# Minibinder design against a bacterial DUF523 domain-containing protein

Target sequence: MILVSSCLAGYEVRYNGSHSLNKTVKQLLDENKATAVCPELLGGFSTPRQPAEILGGNGYDVLDGNAKVIDDSGSDVTDLYIKGAYLTLEKAIEVKATMVILKEYSPSCGSSMIYNGEFKNQRIVGNGVTTALLMRNGIEVFSEENLIEGLIDSIELG

Starting binder sequence: QNSLSRRERRRLRREIRRILRFLQKRLSREEKEDLTQEFFEMIRRGASLRELLEWARRKKREVMQ

All structures and binding changes described here come from computation, not from experiment.

## 1. Q24M

Q24, in binder helix 1, rests against target I148 and hydrogen-bonds to the backbone of target E145. Compared with the starting design, the predicted outcome for Q24M is a gain.

Methionine keeps the I148 contact but gives up the hydrogen bond, and binder K32 loses its salt bridge to E145. A nonpolar neighbor for I148 seems to be worth more than these polar links. Q24M enters the working design.

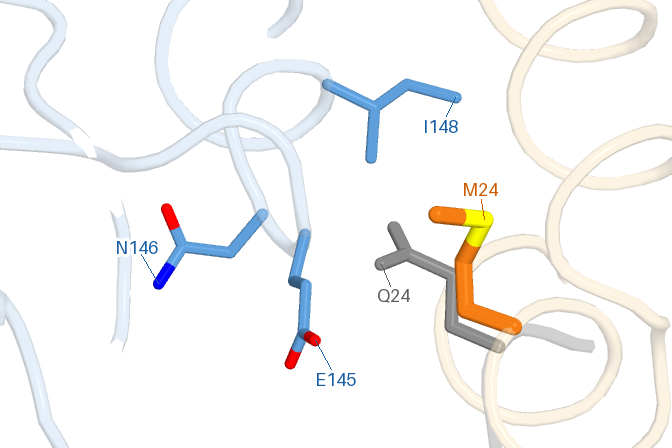
Q24M near target E145, N146 and I148, with the old side chain in gray, the new one in orange and target residues in blue. Here and below, any dashes link polar atoms that lie close in one sampled model; the discussion ignores those that don't recur across predictions.

## 2. T36L

T36, in binder helix 2, lies against target L147 and I148. T36L is expected to weaken binding severely.

The variant yields no reliable bound structure. Although leucine suits nonpolar neighbors chemically, it is larger than threonine and may not fit here. T36 stays.

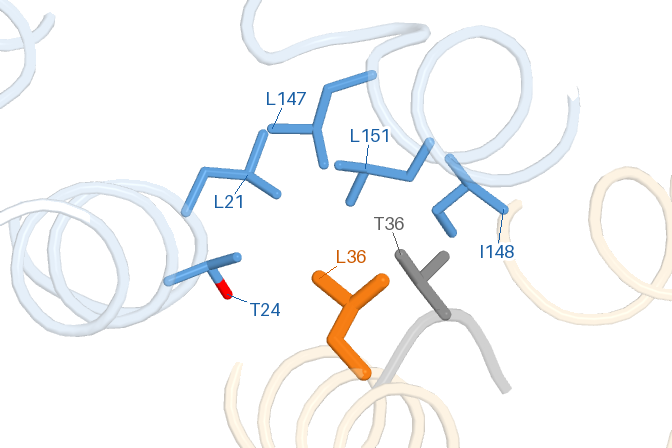
T36L with target L21, T24, L147, I148 and L151.

## 3. E41Q

E41, in binder helix 2, hydrogen-bonds to target Q27. In the prediction, the E41Q variant looks like neither a better nor a worse binder than the working design.

Glutamine makes the same bond, and binder E33 picks up a contact with target N22. The bond to Q27 apparently needs no charge. The substitution is not kept.

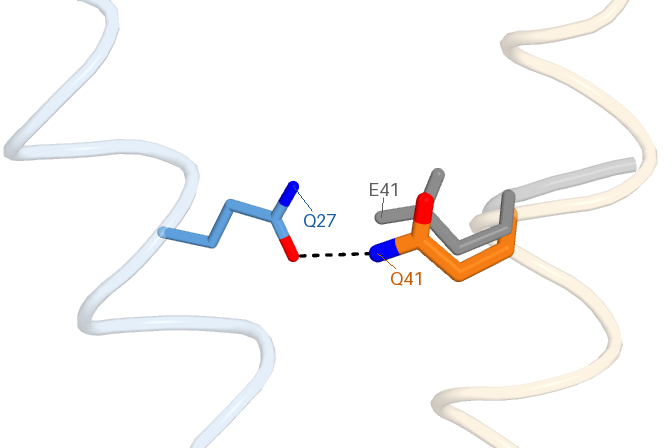
E41Q beside target Q27.

## 4. F40M

The ring of F40, in binder helix 2, covers target T24, Q27, L28 and L151. By computation, F40M disfavors binding to the target.

Methionine keeps only T24 from that set and reaches I155. Helix 1 also rearranges its contacts: binder R9 and R13 engage target L157, and R13 gains a backbone hydrogen bond to I152, but the salt bridges from R13 to target E156 and from binder R17 to target E149 disappear. A slim, flexible chain probably covers this patch less well than a ring. F40 stays.

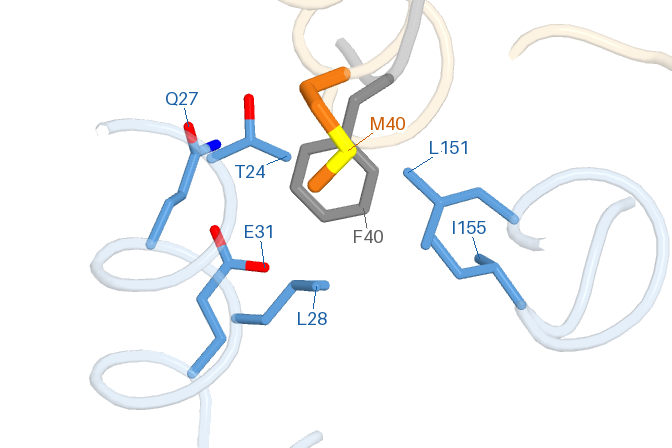
F40M with target T24, Q27, L28, E31, L151 and I155.

## 5. R13K

R13, in binder helix 1, touches target I152 and E156 and forms a salt bridge with the latter. R13K is predicted to be affinity-enhancing.

Lysine trades that bridge for hydrogen bonds to the backbone of I152, D153 and I155, and lies against I152, D153 and L157. This is where a target helix ends, and the compact ammonium group plausibly caps its exposed carbonyls better than arginine can. Binder R9 also engages L157, and binder Q37 meets target K23. R13K joins the working design.

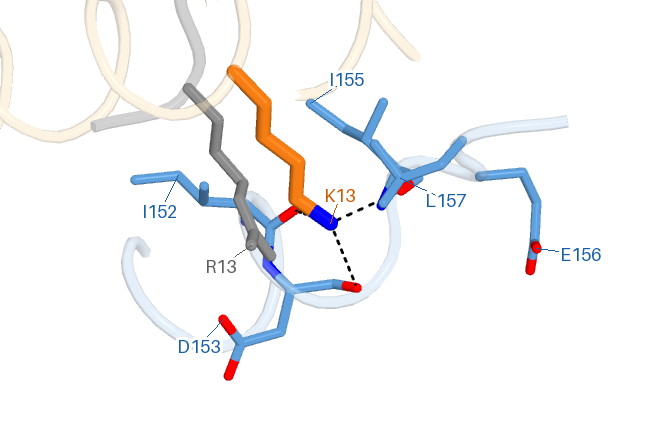
R13K with target I152, D153, I155, E156 and L157.

## 6. R9K

R9, in binder helix 1, leans on target L157 and hydrogen-bonds to the backbone of E156 and L157. The R9K variant is no different from the working design in predicted binding.

Lysine holds no lasting contact with the target, which suggests that these bonds to the target's tail contribute little. R9 stays.

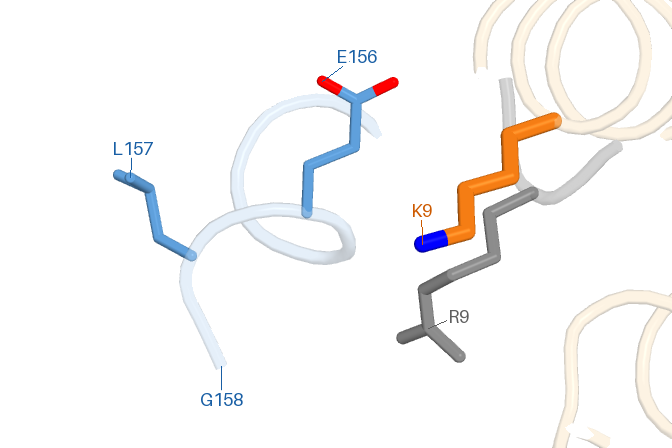
R9K near target E156, L157 and G158.

## 7. E41Q

Binder E41 still hydrogen-bonds to target Q27, and E41Q is now tried with K13 present. Against the working design, the computed outcome is a wash.

The amide again preserves the bond, so the charge still appears dispensable. E41 is retained.

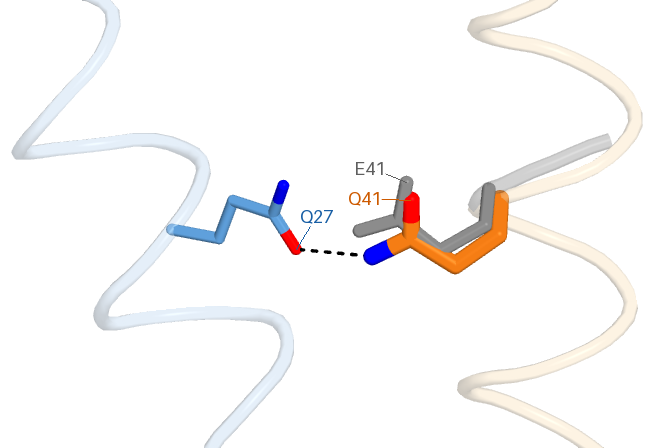
E41Q and target Q27.

## 8. L20W

L20, in binder helix 1, nestles against target I148 and I152. L20W is expected to weaken binding sharply.

Tryptophan touches only I148, while binder I16 takes up contact with I152. Binder M24 comes away from I148, and R9 loses its hydrogen bond to target L157. The bulky indole likely disrupts a close fit between the helices. L20 stays.

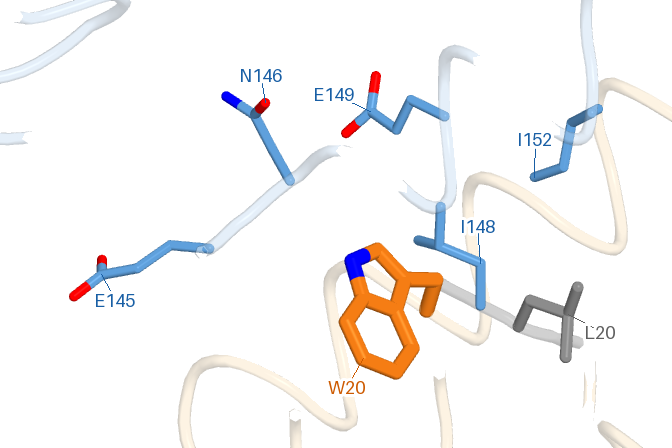
L20W with target E145, N146, I148, E149 and I152.

## 9. R29G

R29, in binder helix 2, forms salt bridges with target E144 and E145 in the starting design but has no persistent contact in the working design. The modelled R29G variant looks about as good a binder as the working design.

Glycine makes no contact either, so the side chain seems to add little. The substitution is not carried forward.

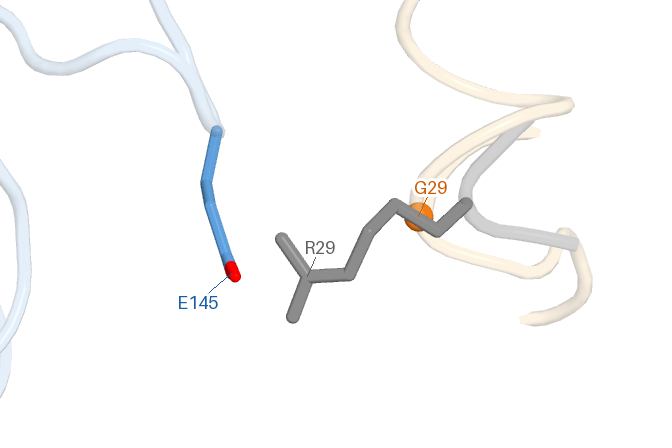
R29G near target E145.

## 10. W55F

W55, in binder helix 3, makes no sustained contact with the target. W55F is predicted to disfavor binding strongly.

Phenylalanine makes none either, yet binder R9 lets go of target L157 and K13 loses its hydrogen bond to I152, while R17 gains contact with E149. Direct contacts at position 55 cannot explain the result. The tryptophan may support the binder's fold and so help position helix 1. W55 stays.

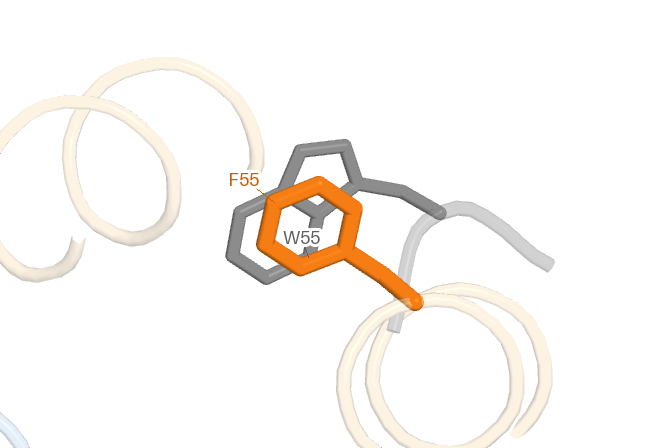
W55F, with no target residue near enough to be drawn.

## 11. Q37F

Q37, in binder helix 2, touches target K23. The prediction classes Q37F as affinity-enhancing.

Phenylalanine spreads across K23, T24 and Q27, and binder E41 loses its hydrogen bond to Q27. These target residues are polar, but their side-chain carbons offer a surface that a flat ring can cover, which probably accounts for the gain. Q37F joins the working design.

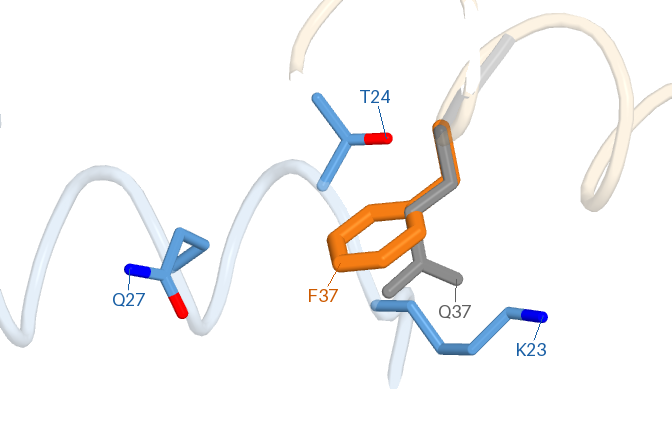
Q37F with target K23, T24 and Q27.

## 12. L52K

L52, in binder helix 3, only grazes target I155. The L52K variant is predicted to be a much weaker binder than the working design.

Lysine has no stable target contact, and binder R9 loses its hold on target E156 and L157. That alone is an unlikely cause, since R9K sheds the same contacts at no predicted cost. A charge at this nonpolar position may instead disturb the packing of the binder's helices. L52 stays.

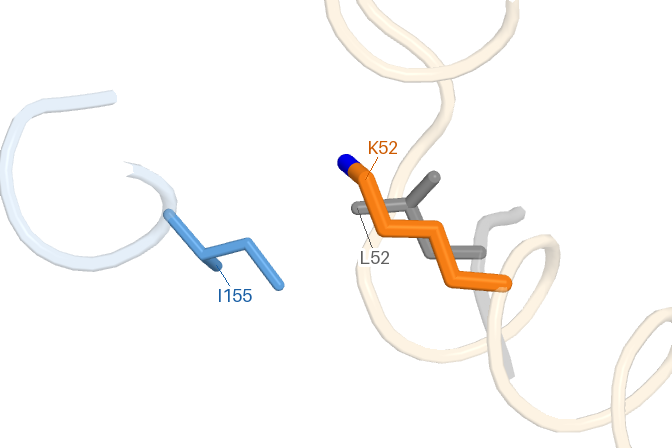
L52K near target I155.

## 13. F40Y

Binder F40 still sits against target T24, Q27, L28 and L151. With the working design as the reference, F40Y brings neither a gain nor a loss in predicted binding.

Tyrosine keeps all these contacts, adds one with target E31, and hydrogen-bonds to target E31 and K33. The new bonds may only repay the cost of taking the hydroxyl out of water. Taken with F40M, this points to the ring as the important feature. F40 is retained.

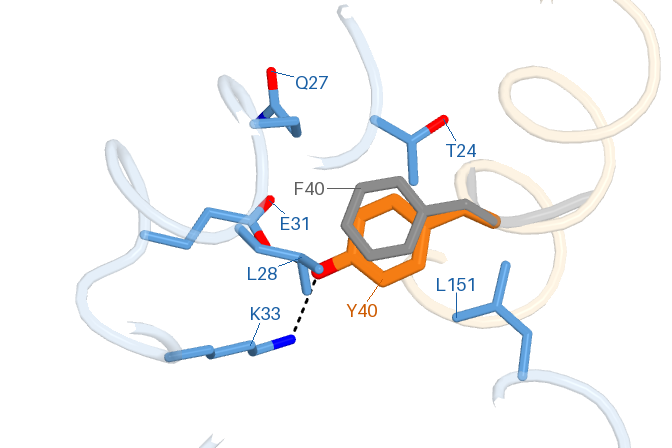
F40Y with target T24, Q27, L28, E31, K33 and L151.

## 14. E33F

Binder E33, in helix 2, lies against target N22 and K23 and hydrogen-bonds to the K23 backbone. E33F is expected to weaken binding greatly.

No dependable pose emerges, so the cause is uncertain. Glutamate probably accepts a bond from an exposed backbone amide at the start of the target helix. Phenylalanine cannot do this and may also crowd the site. E33 stays.

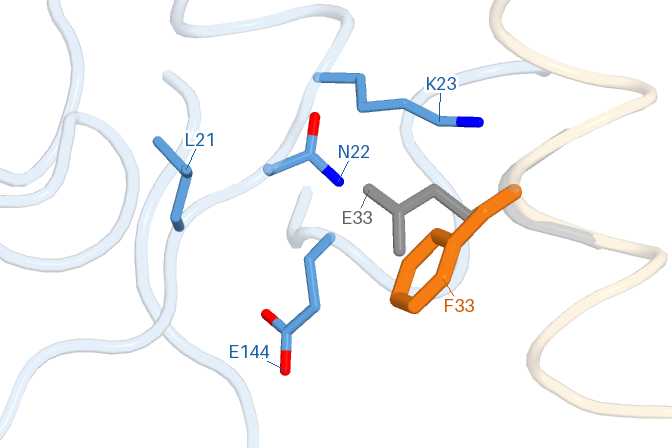
E33F laid onto the earlier design's pose, with target L21, N22, K23 and E144.

## 15. R9K

R9K is tried with F37 now in the binder, where R9 still touches target L157 and bonds to the backbone of E156 and L157. In the computed comparison, the variant looks no better and no worse than the working design.

This time lysine keeps both the contact and the hydrogen bond with L157, and binder R10 also reaches that residue. The outcome is similar whether or not lysine holds the tail, so position 9 appears peripheral. R9 stays.

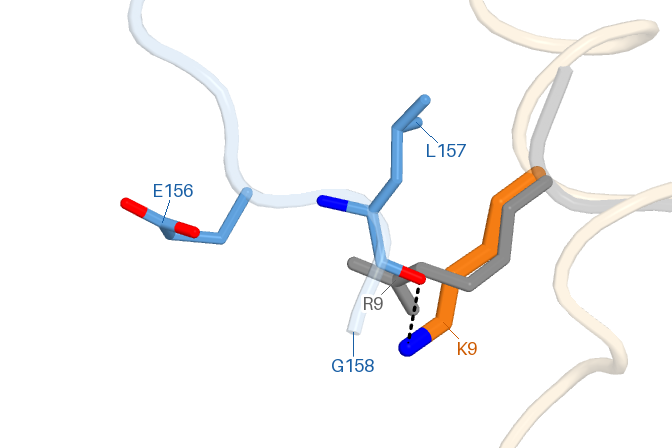
R9K with target E156, L157 and G158.

## 16. K13D

Binder K13 hydrogen-bonds to the backbone of target I152, D153 and I155 and rests against I152, D153 and L157. K13D is predicted to disfavor binding heavily.

Aspartate merely brushes I152 and L157. Binder R9 loses its backbone hydrogen bonds and R17 its salt bridge to target E149, although binder L49 gains contact with L157. A short carboxylate cannot donate bonds to carbonyls and is likely repelled by this acidic stretch of the target. K13 stays.

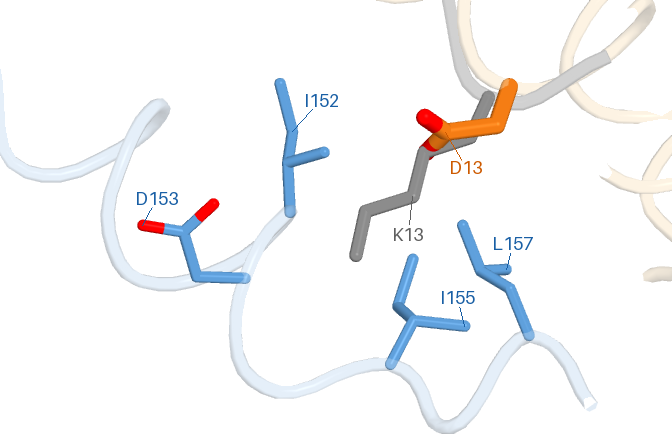
K13D with target I152, D153, I155 and L157.

## Final design

The best design carries Q24M, R13K and Q37F. Its interface is modelled with confidence, and it is predicted to bind far better than the starting design.

Final binder sequence: QNSLSRRERRRLKREIRRILRFLMKRLSREEKEDLTFEFFEMIRRGASLRELLEWARRKKREVMQ

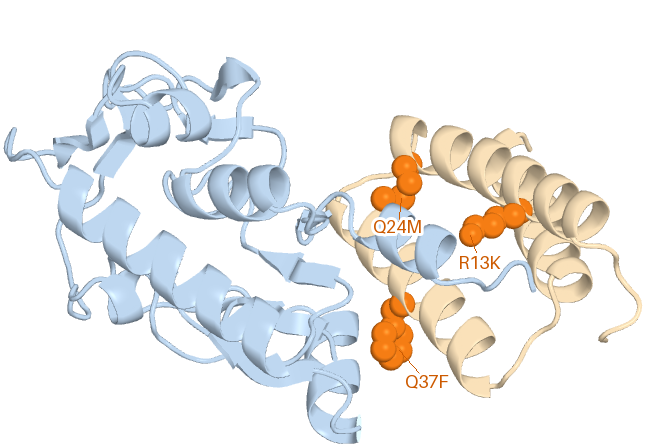
The whole final complex, with the target in pale blue, the binder in pale orange and the side chains that differ from the start as orange spheres.

## What the target wants from a binder

The predictions favor closely fitted, mostly nonpolar side chains along target L147, I148, L151, I152 and I155. Binder L20, M24, T36, F39, I43 and L49 cover this strip, though the last three are not varied here. Methionine is preferred to glutamine at 24, while leucine at 36 and tryptophan at 20 appear too large.

On the neighboring target helix, aromatic rings are favored: phenylalanine at binder position 37 over target K23, T24 and Q27, and phenylalanine or tyrosine, rather than methionine, at 40.

The polar contacts that seem to matter most involve the target's backbone. Lysine at binder position 13 suits the carbonyls around target I152 to I155 better than arginine and far better than aspartate. Glutamate at 33 suits the K23 backbone far better than phenylalanine. Binder R17, R21, D34 and R44 make salt bridges whose individual worth is untested, and positions 9, 29 and 41 tolerate the substitutions tried.

The predictions also favor keeping binder L52 and W55, which have little or no target contact but probably support the fold. They count against a charge at 52, a smaller ring at 55, extra bulk at 20 or 36, and the loss of hydrogen-bonding ability toward the target's helix ends.